A leucine on one of the target's helices, set among acidic neighbours, is touched by two loops of the starting nanobody. The target is a YlxR domain-containing protein from Eubacteriales. All structures and binding changes here are a model's predictions, not experimental observations.

Target sequence: MRSCIGCGAKKPKKELIRIVREPDGSIHPDASGRSNGRGAYLCRDIACLQRCRKTNGLNRAFREQVTSSVYAALEKEFTELNDGPCESD

Starting nanobody: QVQLVESGGGSVQAGGSLRLSCAASGVTGKIHKMGWFRQAPGKQREFVAAILSASGSTYYADSVKGRFTITRDNAKNTMYLQMDSLKPEDTAVYYCNAVIKKRRFETRDYWGQGTQVTVSS

A model of the two together, with the target as the first chain:
């Protein structure tokens, strides 16, 4: 169980998406769970990312300034992951 | 079926450069991420570099940052790794990886067969 940094709900990891901060300073989704950086979790709902952005949730989780461009890049990645089923599904 | 084919490996002296390519074919879903891993004899496979498709964001292992550059040619579904200032410790088999979205927030990893890079002193 992990808490969503957007809405605070506690959910199994499989219902969340991990946002990882790599040692090189990059911040991105970790859909596979294989990245070794510091992690924070969000519901699989763009509203939770947007709430996190409004409340500086990643800034607190990673103890650093997270710029608007980083949040914008995360929204692009989140939207892509949230797209409907692929043809092979 | 998805196939990843690496090319551009070879032998070079320390301080030299190589450019690896990875061509993806048979992809029917969306590629979420492409990247490079490497494995030296007797060691575990280690991450080198990655590029995310939606944002274009890149990230690198500390050991290669500043020396290696990952790029992607969207028109050709091909990814490149420019390796500059090569060192003997960069000697490894380099593997192309693609992380392809299968369903909402679900992905699957695909791997190439690898290309040898050898850096001599």
């Amino acid at each position: 169980m992990r808490s969503c940094i957007g809405c605070g709900a506690k959910k199994p990891k499989k219902e969340l998406i991990r946002i990882v901060r790599e040692p090189d300073g990059s911040i991105h989704p970790d859909a596979s769970g294989r990245s070794n950086g510091r992690g924070a979790y969000l519901c699989r709902d763009i509203a939770c990312l947007q709430r996190c952005r409004k409340t500086n949730g990643l800034n607190r989780a990673f103890r650093e300034q997270v710029t608007s461009s980083v949040y914008a890049a995360l929204e692009k990645e989140f939207t892509e992951l949230n797209d409907g089923p692929c043809e092979s599904d | 079926q998805v196939q990843l084919v690496e090319s551009g490996g070879g032998s070079v002296q320390a301080g030299g450069s190589l450019r690896l390519s990875c061509a993806a074919s048979g992809v029917t879903g969306k590629i979420h991420k492409m990247g490079w891993f490497r494995q030296a004899p007797g060691k575990q496979r280690e991450f080198v570099a990655a590029i995310l498709s939606a944002s274009g964001s890149t990230y690198y292992a500390d050991s290669v940052k500043g020396r290696f550059t990952i790029t992607r040619d969207n028109a050709k579904n091909t990814m490149y790794l420019q390796m500059d200032s090569l060192k003997p410790e960069d000697t490894a088999v380099y593997y192309c990886n693609a992380v392809i979205k299968k369903r909402r927030f679900e992905t699957r990893d695909y791997w190439g067969q690898g290309t040898q890079v050898t850096v001599s002193s």

Numbering is sequential along each chain, not an antibody scheme. Each candidate is built on and compared with the incumbent, the best design so far, and substitutions are always in the binder.

Is binding better after G29→D/K102→I/T107→D? G29 in CDR1 and K102 in CDR3 have no steady contacts, while T107 in CDR3 grazes the target's A31, S32 and L81.

Prediction: No, it is far worse, and the model cannot place the binder reliably. Two added carboxylates may be repelled by this acidic site, though the slight original contacts explain little.

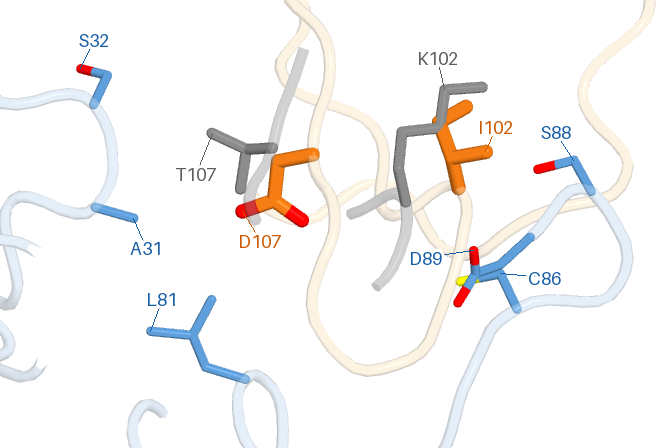
T107→D and K102→I overlaid on the incumbent's pose near target A31, S32 and L81, with old side chains gray, new ones orange and target residues blue. The close-ups each come from a single predicted structure, whose polar contacts are dashed; the description keeps to bonds found in a majority of the models.

Is K30→E/H32→R/A54→K a better binder than the incumbent? In CDR1, K30 brushes target E80 and D83, and H32 hydrogen-bonds to E80 and rests against L81. A54 in CDR2 lies against the helix at K76, E77 and E80, with a backbone hydrogen bond to E77.

Prediction: No, it is a much poorer binder, with no dependable pose. Positive charges seem suited to glutamates, but long side chains may fit badly so close to the helix.

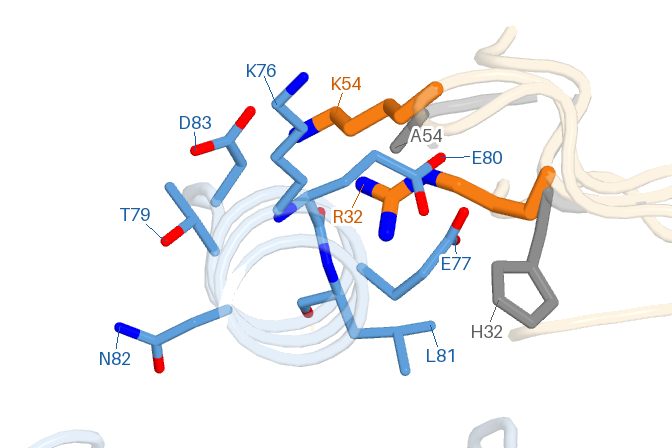
H32→R and A54→K overlaid on the incumbent's pose near target E77, E80 and L81.

Does H32→R/A54→R/R103→K enhance binding? H32 and A54 hold the same helix contacts, and R103 in CDR3 only skims target L81.

Prediction: No, it sharply reduces binding and leaves the pose uncertain. Even without an added acid at binder position 30, lengthening both helix-facing residues fares badly, perhaps through crowding.

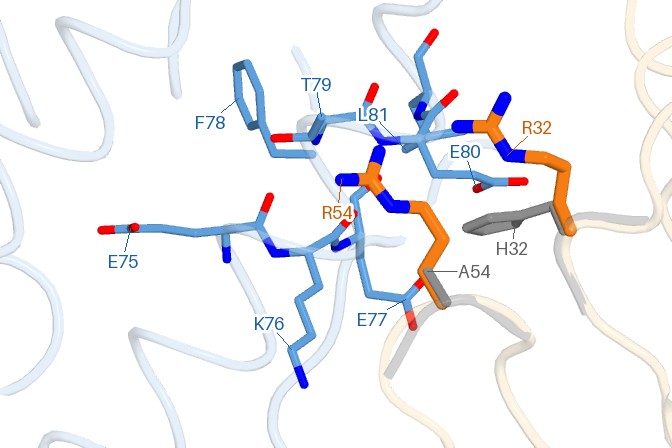
A54→R and H32→R overlaid on the incumbent's pose near target K76, E77, E80 and L81.

Would A54→K/K102→R improve the binder? A54 sits against the target helix, and K102 has no lasting partner.

Prediction: Probably not; it looks far worse, and no convincing complex forms. Binder H32 is intact and K102→R is conservative, so suspicion falls on replacing the small alanine.

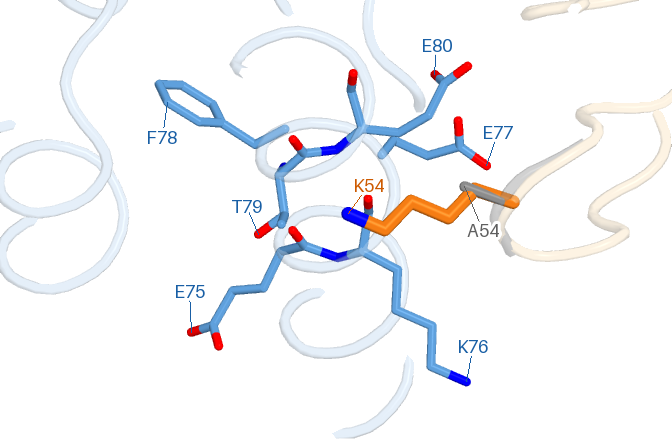
A54→K overlaid on the incumbent's pose near target K76, E77 and E80.

What does S53→Y/R103→L/F105→P do to affinity? S53 in CDR2 grazes target E77, and R103 grazes L81. F105 in CDR3 nestles among target I17, R44, F78, L81 and N82, and its backbone hydrogen-bonds to that of L81.

Prediction: It lowers affinity greatly, leaving no trustworthy pose. Proline has neither an aromatic ring for this largely hydrophobic pocket nor a backbone NH, making it the likeliest cause.

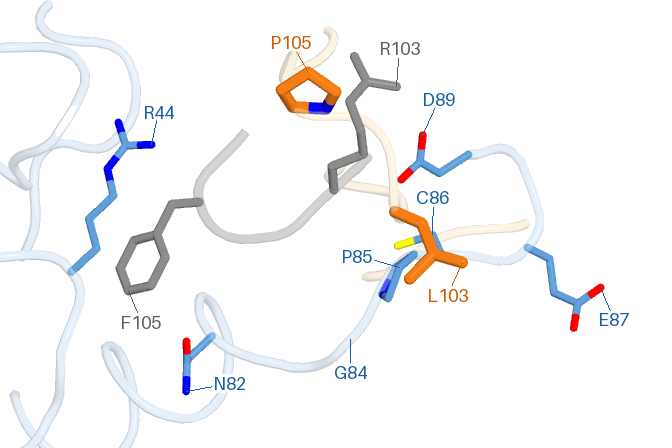
F105→P and R103→L overlaid on the incumbent's pose near target R44 and N82.

Does S55→K/S57→T make a weaker binder? In CDR2, S55 touches target A73 and E77 and hydrogen-bonds to E77 through both backbone and side chain. S57 just reaches A73.

Prediction: Yes, a much weaker one, which the model cannot seat with confidence. Lysine complements glutamate in charge but probably cannot reproduce serine's short-range bond.

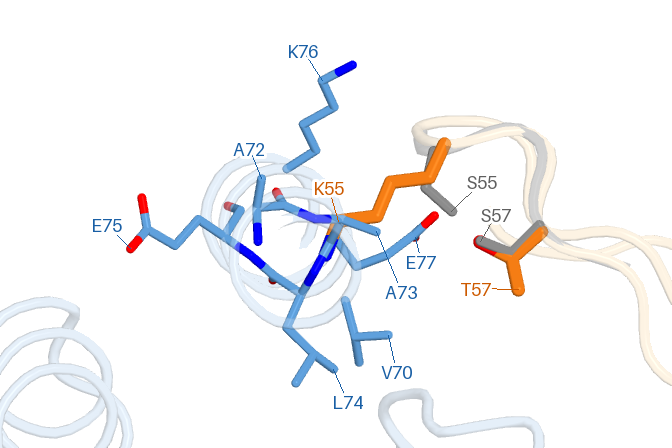
S55→K and S57→T overlaid on the incumbent's pose near target A73, K76 and E77.

Is binding better after I31→S/R104→P? I31 in CDR1 brushes target E80. R104 in CDR3 hydrogen-bonds to the backbone of target R44, and both bonds to and leans on N82.

Prediction: Better, yes, and this candidate becomes the incumbent. S31 makes no steady contact, and P104 only skims target R44, L81, N82 and C86. Binder K101 loses its bond to the D83 backbone, but binder V27 now touches E87 in the target's tail and binder T28 hydrogen-bonds to it. Proline may stiffen CDR3 in a useful shape, although neither substitution is tested alone.

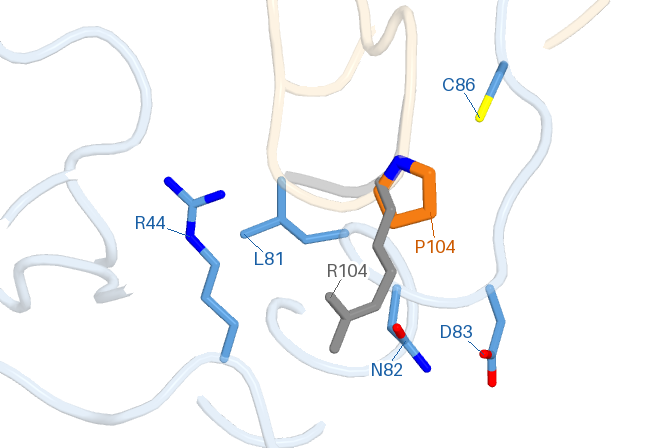
R104→P beside target R44, L81, N82 and C86.

Is L52→A/Y59→K/R108→K a better binder than this incumbent? In CDR2, L52 spans target H28 and E77, and Y59 lies against the strand residues E22 and H28. R108 in CDR3 grazes D89.

Prediction: No, it is far poorer, with an unresolved pose. Shrinking the leucine and removing the ring probably strips much of the cover from target H28.

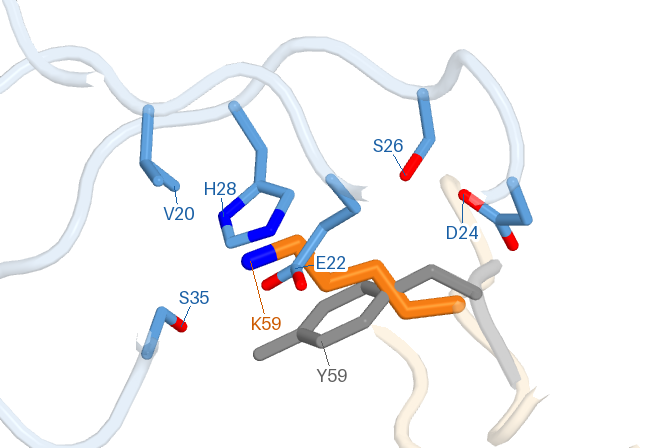
Y59→K overlaid on the incumbent's pose near target E22 and H28.

Does K101→S/R108→K enhance binding? K101 in CDR3 hydrogen-bonds to the backbones of target E80, L81 and G84, touches L81, G84 and C86, and pairs backbone to backbone with E87. R108 has only its glancing contact with D89.

Prediction: No, it greatly reduces binding, and no reliable pose remains. Lysine's amine suits the free carbonyls at a helix end, which serine is probably too short to reach.

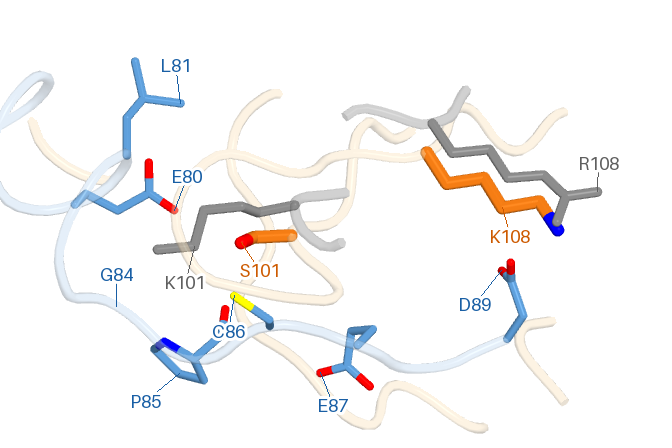
K101→S and R108→K overlaid on the incumbent's pose near target E80, L81, G84, E87 and D89.

Would S55→D/R108→K/D109→M improve the binder? S55 bonds to target E77, R108 skims D89, and D109 in CDR3 forms a salt bridge with target R34.

Prediction: Probably not; it looks much worse and has no settled placement. Aspartate would face a like charge at E77, and methionine cannot form the salt bridge. R108→K appears in three poor candidates, but always with a more obvious suspect.

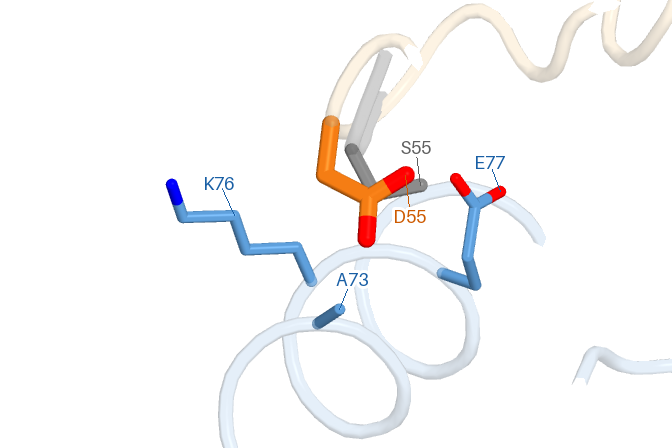
S55→D overlaid on the incumbent's pose near target A73, K76 and E77.

What does T28→I/K33→H/F105→E do to affinity? In CDR1, T28 hydrogen-bonds to target E87 and K33 brushes target S32. F105 occupies the pocket beside F78 and L81.

Prediction: It lowers affinity steeply, and the pose becomes unreliable. Burying a carboxylate among hydrophobic residues is probably costly even with target R44 nearby, and isoleucine lacks threonine's hydroxyl.

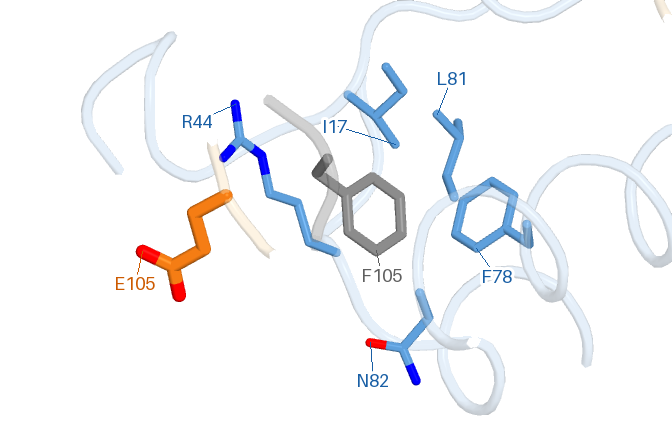
F105→E overlaid on the incumbent's pose near target I17, R44, F78, L81 and N82.

Does V27→R/S53→I/Y59→W make a weaker binder? V27 in CDR1 rests on target E87, S53 grazes E77, and Y59 lies against E22 and H28.

Prediction: Not weaker but stronger, so it takes over as incumbent. W59 keeps both contacts and adds a hydrogen bond to E22. R27 only brushes E87 and S88, and I53 still grazes E77. Target E87 loses its bonds to binder T28 and G29 but gains a bond and close contact with binder Y110. Tryptophan's broad ring and NH donor plausibly help, though the credit cannot be divided.

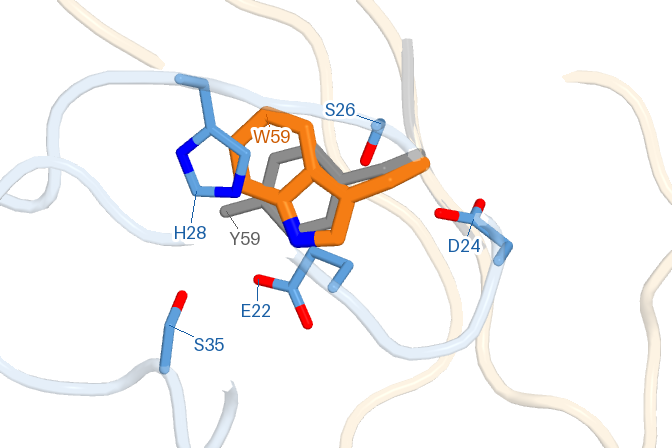
Y59→W beside target E22, S26 and H28.

Is binding better after W59→N/E106→D? W59 bonds to target E22 and covers H28, while E106 in CDR3 skims R44.

Prediction: No, it is far worse, with no credible pose. Asparagine can donate a hydrogen bond but, like lysine earlier, lacks a ring, suggesting that aromatic surface matters at position 59.

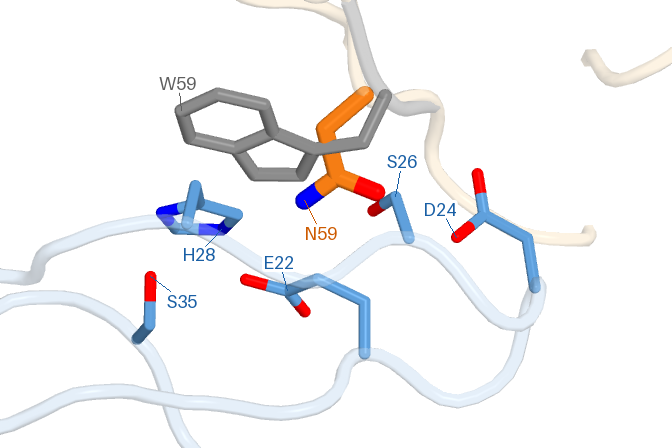
W59→N overlaid on the incumbent's pose near target E22 and H28.

Is K33→R/S57→P/Y110→F a better binder than the incumbent? K33 now has no steady partner, S57 grazes target A73, and Y110 in CDR3 touches and hydrogen-bonds to E87.

Prediction: No, it is a much poorer binder, in a shifted pose. R33 bonds to target H28 and the P29 backbone and forms a salt bridge with E77, while P57 meets K76. However, F110 lets go of E87, binder H32 moves its bond from E80 to E77, and binder A54 and S55 lose touch with E80 and A73 respectively. The new contacts apparently cannot offset the missing hydroxyl and the displaced grip on the helix.

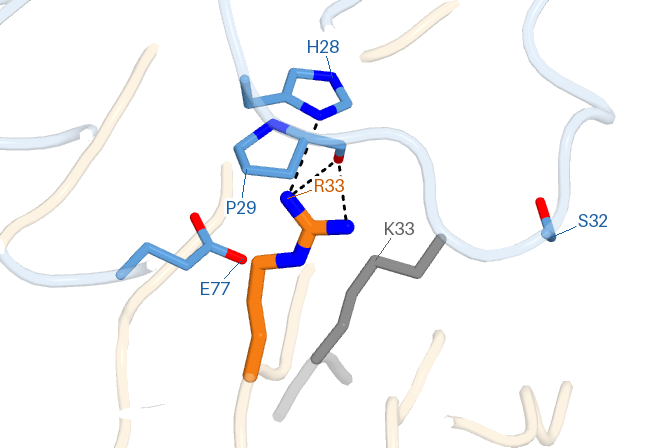
K33→R beside target H28, P29, S32 and E77.

Does A54→K/T107→S enhance binding? A54 now rests against target E80 alone, and T107 brushes A31 and S32.

Prediction: No, it strongly reduces binding, and the pose shifts. K54 still touches E80, S107 pairs its backbone with target A31, and binder H32 gains contacts with E77 and E80. Binder S55, however, loses A73 and both bonds to E77. As with the earlier long residues at position 54, the bulk may push CDR2 out of place.

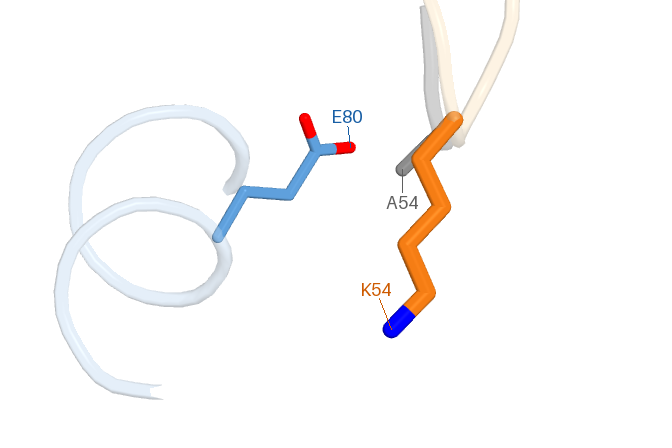
A54→K beside target E80, with the incumbent overlaid on the candidate's pose.

Would R27→Y/T58→H/F105→T improve the binder? R27 skims target E87 and S88, T58 in CDR2 grazes S26, and F105 fills its pocket.

Prediction: Probably not; it looks far worse, and its placement is uncertain. Threonine likely leaves the pocket underfilled, consistent with the results for proline and glutamate there.

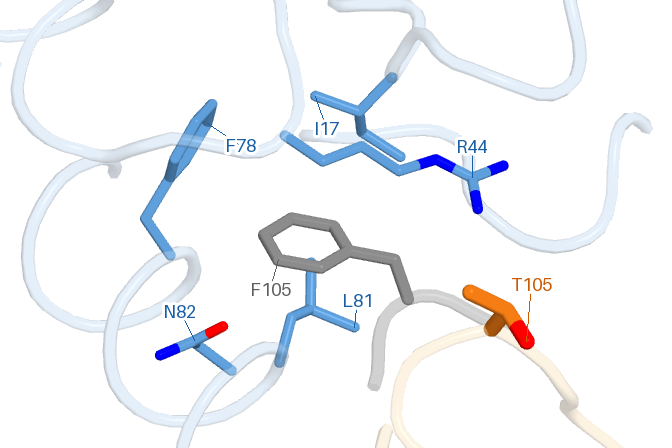
F105→T overlaid on the incumbent's pose near target I17, R44, F78, L81 and N82.

What does R27→V/L52→Y/T58→I do to affinity? R27 and T58 have only those light contacts, while L52 lies across target H28 and E77.

Prediction: It lowers affinity substantially. Y52 keeps both partners, and V27 and I58 have none that persist. Binder W59 gains target S26, binder T107 gains A31, and binder K101 forms a salt bridge with E80. Yet K101 loses its bonds to the L81 and G84 backbones, and binder I100 leaves E87. A looser hold on the helix end and tail may explain the drop, but the contacts do not show which substitution causes it.

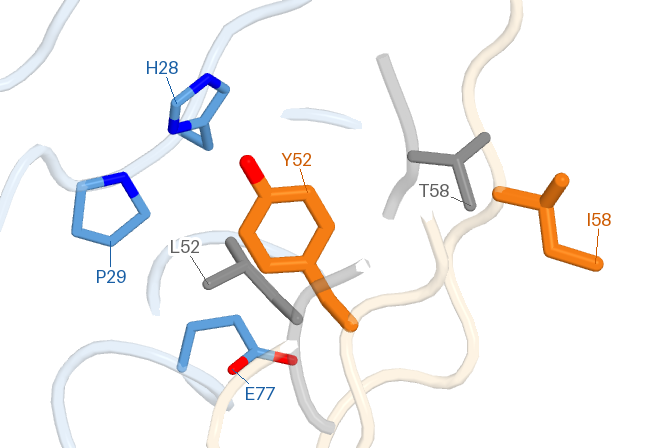
L52→Y and T58→I, shown with target H28, P29 and E77.

The best design overall carries V27→R/I31→S/S53→I/Y59→W/R104→P. It is predicted to bind better than the start, with a confidently modelled interface.

Final sequence: QVQLVESGGGSVQAGGSLRLSCAASGRTGKSHKMGWFRQAPGKQREFVAAILIASGSTWYADSVKGRFTITRDNAKNTMYLQMDSLKPEDTAVYYCNAVIKKRPFETRDYWGQGTQVTVSS

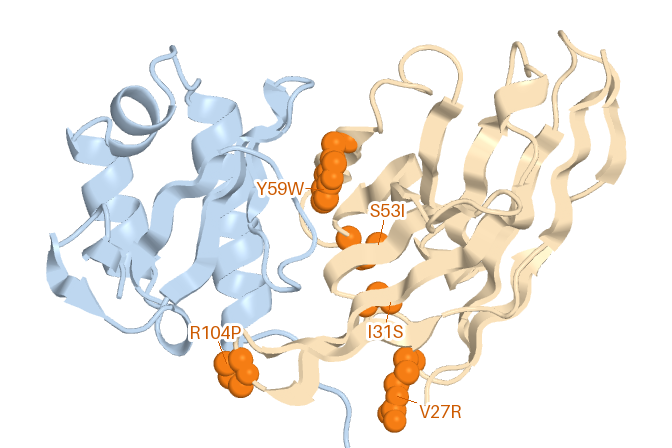
The final complex, with the target pale blue, the binder pale orange and side chains that differ from the start as orange spheres.

The predictions favor a binder that holds the target's helix, strands and tail together, although substitutions made in groups leave each position's role an inference. CDR3 wants phenylalanine at 105 for the pocket around target I17, F78 and L81, and lysine at 101 for the backbone at the helix end. Aspartate at 109 pairs with target R34, tyrosine at 110 bonds to E87, and proline is accommodated at 104.

Along the helix, the model favors histidine at binder position 32 for target E80, a small alanine at 54 and serine at 55 for E77. Target H28 is best covered by leucine at 52 and an aromatic at 59, where tryptophan also bonds to E22. The predictions argue against long basic side chains at 32, 54 or 55, an acid at 55, and small or charged replacements for the rings at 59 and 105. They also argue against gaining a salt bridge at the expense of the existing hydrogen bonds to the helix and tail.